Researcher: The starting design is a 77-residue minibinder against a bacterial protein, selenoprotein B of the glycine/betaine/sarcosine/D-proline reductase family.

Target sequence: MTDRSEQPSMTFEEFRRSFYYGSRTDLRFKFLASLPDDAAADAVARILRTVGQACDTGDWDAVQDAVIAEQDAAYGPADPVEATVADAPFAPVRQPLPELPLALITAGGVFRRGDDPLGPDGPSQQEVLGREHVKRALSGPPSLSEISVDTPPAELTARHPGYDATSAHRDPNAVFPLDVLREVAETGGVSLASTHYGFVGATAQGRLRDRVAPEWAQRLLEAKVGAALLVAT

Starting binder: MTTTRATERGWTVEATRVDRAVRVTFTKGRRRRVTVYPSPFILVNSGDLDDPGDDDAIAQRLRVRALAELQNDLRAA

How does it sit on the target?

Modeller: All structures and outcomes here are computed predictions, not measurements. Binder F41, L43 and N45 pair their backbone with target L230 and A232, while binder P38, S39 and I42 gather around target F90. The binder's helix runs from target S167, past V180, to L97. Elsewhere, binder R30 and R32 form salt bridges with target D65 and D72.

Researcher: The starting design is our first reference, then. What does R to Y at position 65 do?

Modeller: Binder R65, in the helix, rests against target V180 and forms a salt bridge with E183. The substitution ranks worse and is dropped. Tyrosine cannot be placed reliably, but losing the charge that pairs with the glutamate is a plausible cause.

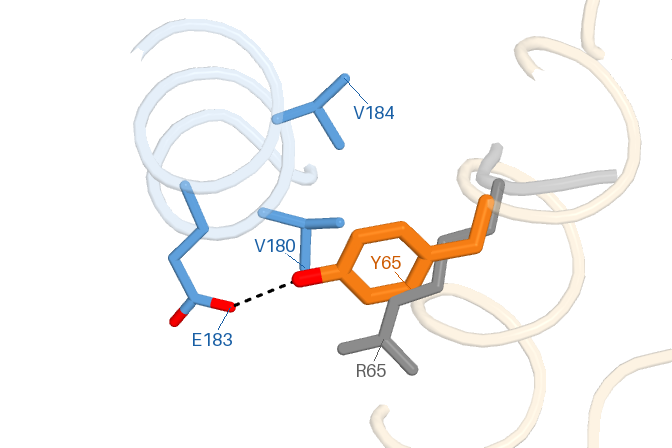
R to Y at position 65 beside target V180, E183 and V184, with the old side chain gray, the new one orange and target residues blue. Each close-up shows one of several predicted models, with close polar atoms joined by dashes; some don't hold up in repeat predictions, and the text doesn't count them.

Researcher: And I to V at position 42?

Modeller: Binder I42 sits in the pairing strand, against target F90 and L230. The ranking hardly moves, so isoleucine stays. Valine only grazes target L229 and L230, suggesting that the lost packing matters little in this design.

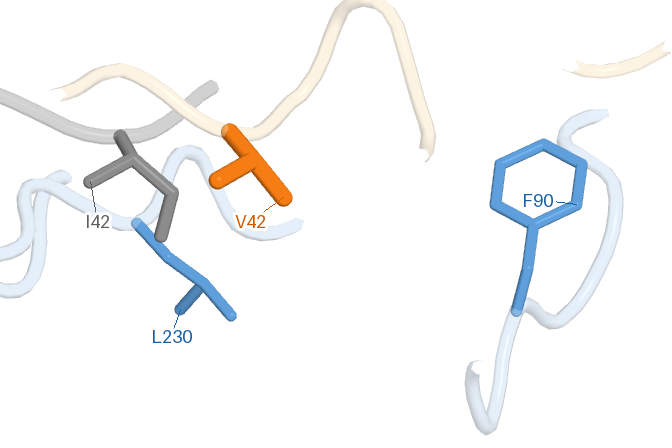
I to V at position 42, with target F90 and L230.

Researcher: What about A to V at position 68?

Modeller: From the helix, binder A68 scarcely reaches target L97, V184 and V190. This trial scores far above the reference and replaces it. Valine settles against target L97, and binder Q71 gains a hydrogen bond to the backbone of target Q95, though some contacts elsewhere go. The two added methyl groups probably fill hydrophobic space that alanine leaves empty.

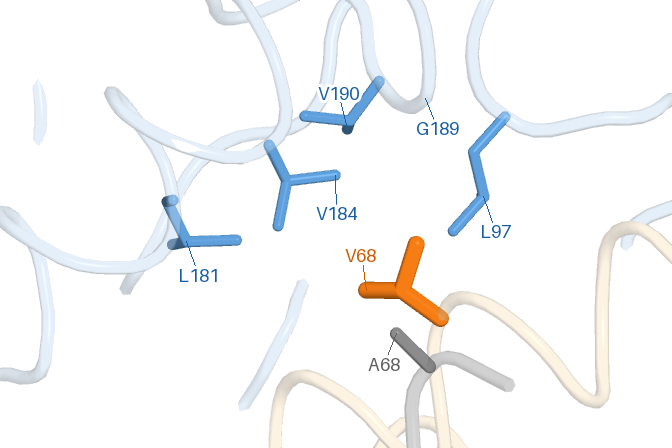
A to V at position 68, with target L97, V184 and V190.

Researcher: How does D to A at position 56 fare?

Modeller: Binder D56, early in the helix, touches target S167 and hydrogen-bonds to it. The variant ranks about level, and the reference stands. Alanine merely brushes target S167 and A174, so that bond seems to contribute little.

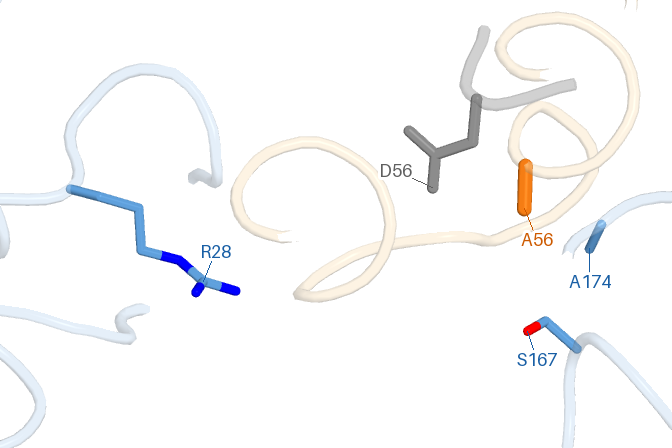
D to A at position 56, with target S167 and A174.

Researcher: Take P to L at position 52 together with R to A at position 75.

Modeller: Binder P52, in a loop, lightly touches target S167 and R170. Binder R75, in the helix, lies along target R94, Q95 and P96 and hydrogen-bonds to the V93 backbone. The pair ranks better, and both are carried forward. L52 has no lasting target contact, while A75 still meets target Q95 and P96. The pose shifts, giving binder R31 and R33 salt bridges to target D72. That repositioning may explain the gain, but neither substitution can be credited alone.

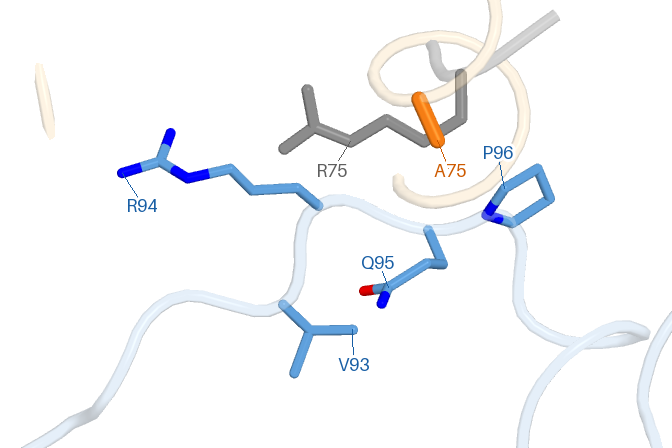
R to A at position 75, with target V93, R94, Q95 and P96.

Researcher: What follows from R to M at position 33 with L to Q at position 52?

Modeller: Binder R33, on a strand, pairs with target D72 and leans on Y75; binder L52 has no regular partner. The modelled interaction gets weaker, so neither is kept. Methionine just reaches target T25, and glutamine makes no steady contact. The pose moves, and binder R31 also loses target D72, ending near the like-charged target R24. Losing both salt bridges probably hurts, though the two substitutions are not separated.

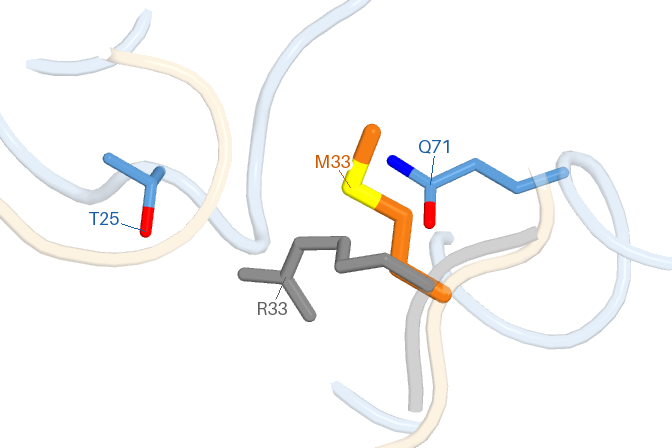
R to M at position 33, with target T25 and Q71 and the old binder laid onto the new pose.

Researcher: And N to S at position 45?

Modeller: Binder N45, in the loop after the pairing strand, bonds backbone to backbone with target A232 and touches T233. There is no appreciable change in rank, and asparagine stays. Serine preserves the pairing and adds a hydrogen bond to the target A232 backbone. The main chain may be what counts most here.

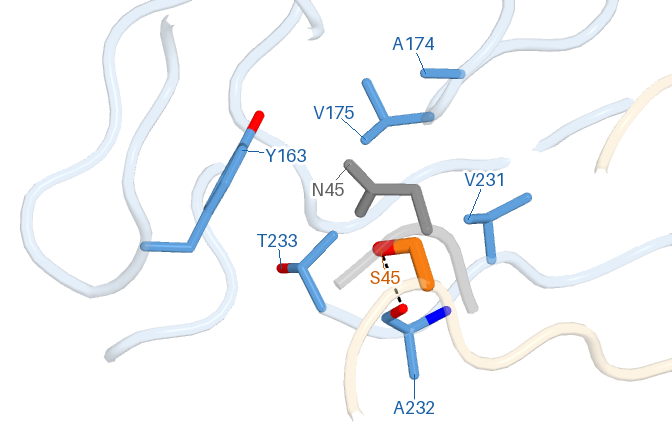
N to S at position 45, with target A232 and T233.

Researcher: What does N to D at position 72 do?

Modeller: Binder N72, in the helix, hydrogen-bonds to the backbone of target L97 and G189. This substitution is expected to reduce affinity sharply and is rejected. Aspartate only skims target L97, P98 and G189. Asparagine's amide can donate hydrogen bonds to backbone carbonyls, whereas aspartate cannot, and its negative charge probably repels those oxygens.

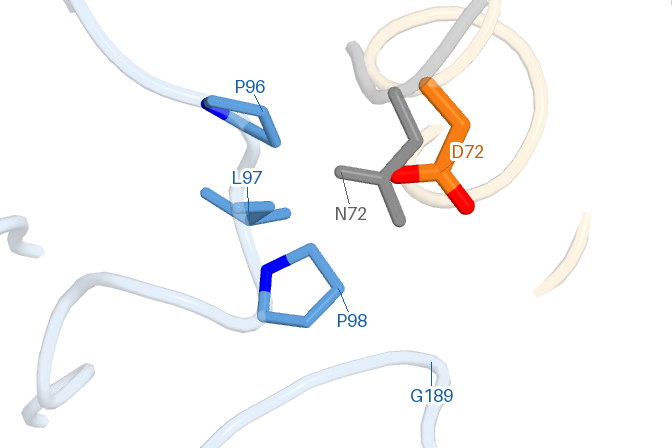
N to D at position 72, with target L97, P98 and G189.

Researcher: How about N to D at position 45 plus Q to M at position 71?

Modeller: Binder N45 contacts target A232 and T233. Binder Q71, in the helix, rests on target L97 and hydrogen-bonds to the V93 and Q95 backbone. Together the substitutions score below the reference and are dropped. D45 keeps its backbone pairing, and M71 keeps target L97 but loses the hydrogen bonds. Binder F41 also loses its backbone bond to target L230. The missing bonds are a likely cause, although the new charge at position 45 could contribute.

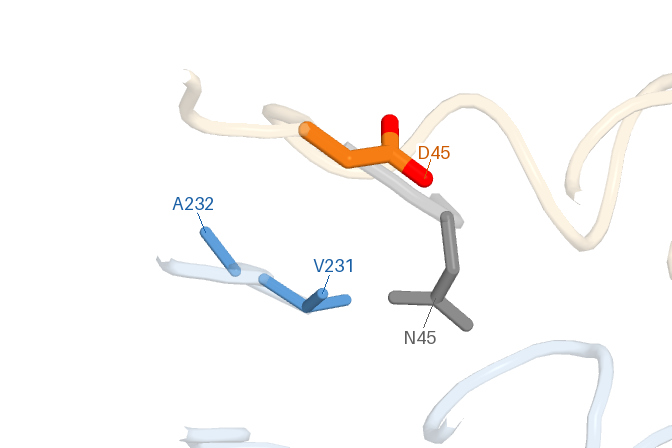
N to D at position 45, with target V231 and A232 and the old binder laid onto the new pose.

Researcher: And L to V at position 43?

Modeller: Binder L43 lies against target L229 and V231 while its backbone pairs with L230 and A232. The result is roughly a tie, so leucine remains. Valine gives up target L229 but retains V231 and the pairing. It suits strands well, which may offset its shorter reach.

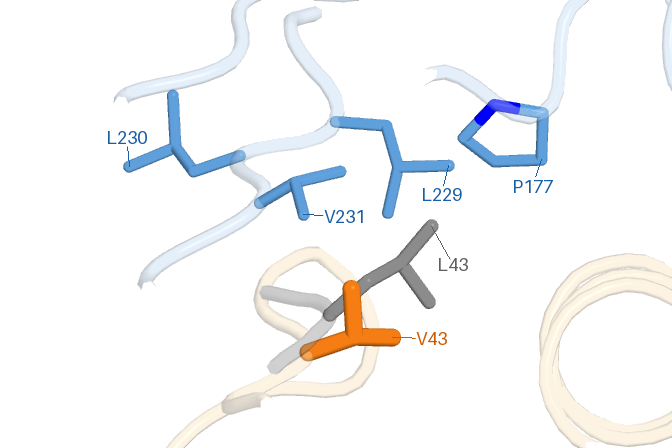
L to V at position 43, with target L229, L230 and V231.

Researcher: What happens with N to S at position 72?

Modeller: This again replaces the binder amide that bonds to target L97 and G189. The variant ranks worse, and N72 stays. Serine hardly touches either residue and is probably too short to bridge them. It is uncharged, which may be why it costs less than aspartate.

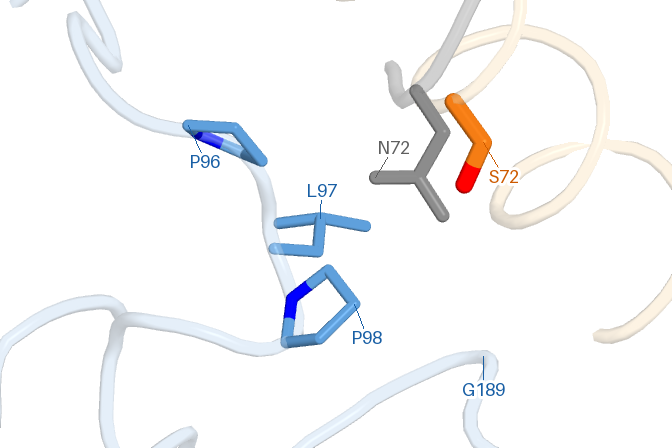
N to S at position 72, with target L97 and G189.

Researcher: Consider D to F at position 51 with V to W at position 68.

Modeller: Binder D51, in a loop, touches target Q71 and Y75 and hydrogen-bonds to the latter; binder V68 meets target L97. Predicted affinity falls, leaving the reference unchanged. F51 only grazes target Q71 and D72. W68 spreads over target L97, L102, V184, V190 and L229 and bonds to the G189 backbone, but binder P38, F41 and I42 lose target A88, L102 and F90, respectively. Tryptophan may crowd its neighbours, or the lost aspartate bond may matter; this trial cannot say which.

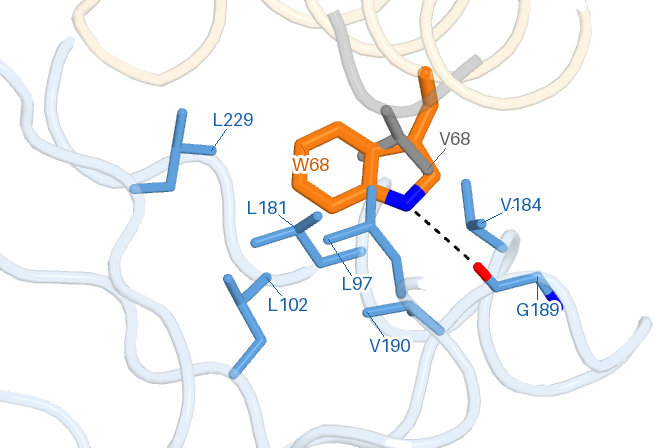
V to W at position 68, with target L97, L102, V184, V190 and L229.

Researcher: What about D to L at position 50?

Modeller: In the reference, binder loop residue D50 forms salt bridges with target R28 and K30. The modelled interaction gets stronger, and this becomes the reference. Leucine has no persistent target contact, so its own contacts do not explain the gain. The effect may be indirect: binder I42 gains packing against target L230, and binder N45 a hydrogen bond to the target A174 backbone.

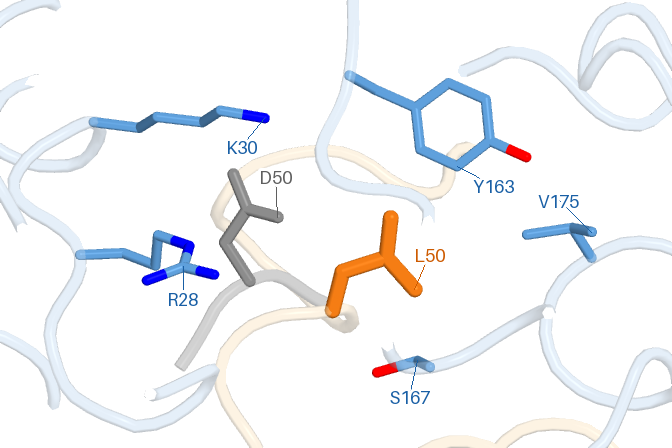
D to L at position 50, with target R28 and K30.

Researcher: How do R to D at position 32 and F to L at position 41 fare together?

Modeller: Binder R32, on a strand, now only brushes target D72. Binder F41, just before the pairing strand, nestles among target V93, L97 and L102. The pair ranks worse and is set aside. L41 keeps the backbone bond and target V93 and L97, but trades L102 for L229, while D32 sits marginally against target D72. Poorer filling of the hydrophobic patch, or one acid near another, could be responsible.

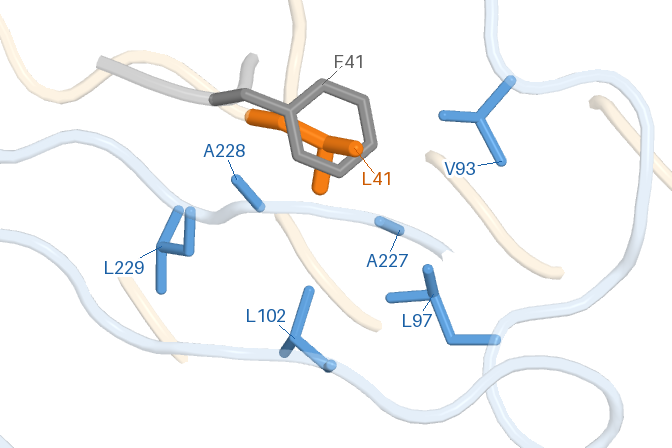
F to L at position 41, with target V93, L97, L102 and L229.

Researcher: And I to V at position 42 combined with L to H at position 70?

Modeller: Binder I42 contacts target F90 and L230; binder L70, in the helix, has no stable target contact. This variant scores far below the reference and is discarded. Valine keeps both partners and histidine finds none, yet binder P38 loses target A88 and F90, and binder F41 loses target L102. Valine's neutral result in the starting design casts suspicion on histidine, which might disturb the binder's own fold, but it is not tested alone.

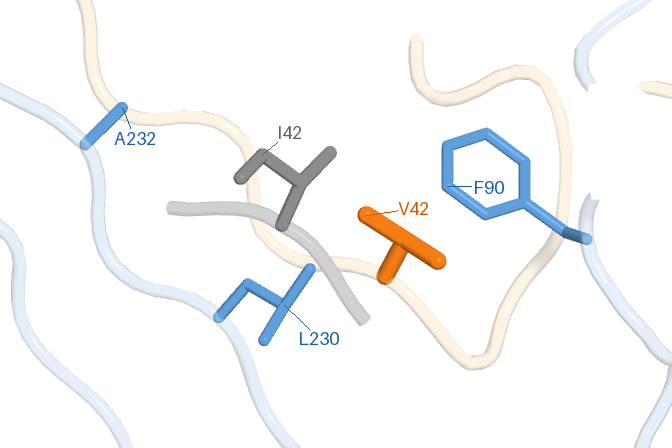
I to V at position 42, with target F90, L230 and A232.

Researcher: What of V to W at position 34 and V to W at position 44?

Modeller: Both are binder strand residues: V34 touches target A78, and V44 barely reaches target A232. The ranking is essentially unchanged, so both valines stay. W34 lies against target D79 and P80, and W44 against target A232. These may be surface contacts where extra bulk earns little.

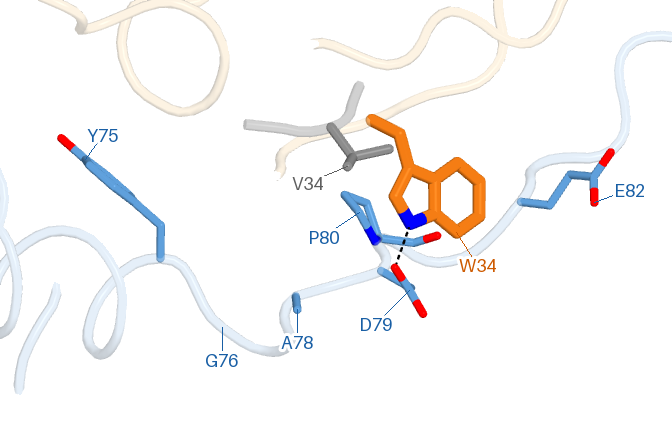
V to W at position 34, with target A78, D79 and P80.

Researcher: And D to I at position 51?

Modeller: Binder D51 now makes only glancing contact with target R28, Q71 and Y75. The substitution is expected to reduce affinity and is not kept. Isoleucine does fit against target Q71 and Y75, but binder I42 loses its packing with target L230, and binder N45 its bond to target A174. Those contacts arrived with L50, so the new packing may pull this loop out of a useful arrangement.

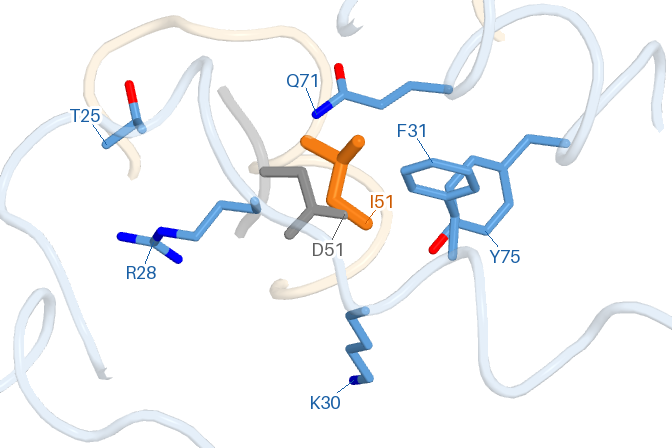
D to I at position 51, with target R28, Q71 and Y75.

Researcher: Which design ranks best overall?

Modeller: The one carrying D to L at position 50, P to L at position 52, A to V at position 68 and R to A at position 75. It ranks far better than the start, and its interface is predicted with confidence.

Its sequence: MTTTRATERGWTVEATRVDRAVRVTFTKGRRRRVTVYPSPFILVNSGDLLDLGDDDAIAQRLRVRALVELQNDLAAA

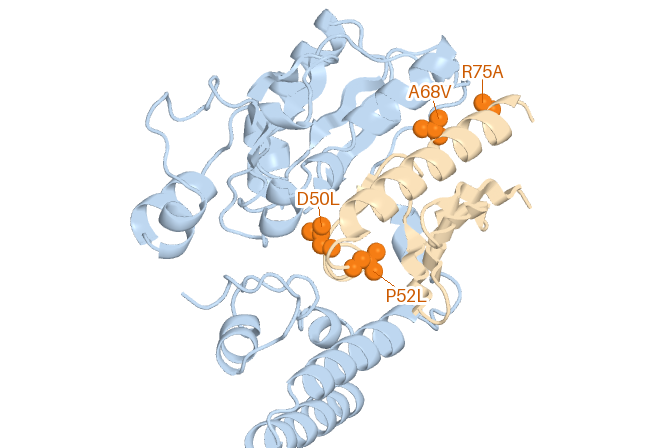
The whole final complex, with the target pale blue, the binder pale orange and side chains that differ from the start as orange spheres.

Researcher: What does this target want from a binder?

Modeller: The predictions favor backbone pairing from binder positions 41, 43 and 45 to target L230 and A232, beside hydrophobic packing around target L97. Valine at binder position 68 gives the clearest gain, and F41 shares that patch. Around it, they favor amides that can bond to the target backbone, especially binder N72 and probably Q71. They also favor arginine at binder position 65 facing target E183, and probably at 31 and 33 facing target D72. Leucine is preferred at binder position 50, and L52 with A75 as a pair, for less certain reasons.

The binder tolerates valine alone at 42 or 43, serine at 45 and alanine at 56. The predictions argue against aspartate or serine at 72, tyrosine at 65 and isoleucine at 51. Tryptophan at 68 and histidine at 70 are suspect, though seen only in paired substitutions. Overall, they favor a snug fit that preserves neighbouring contacts over bulk that simply touches more of the target.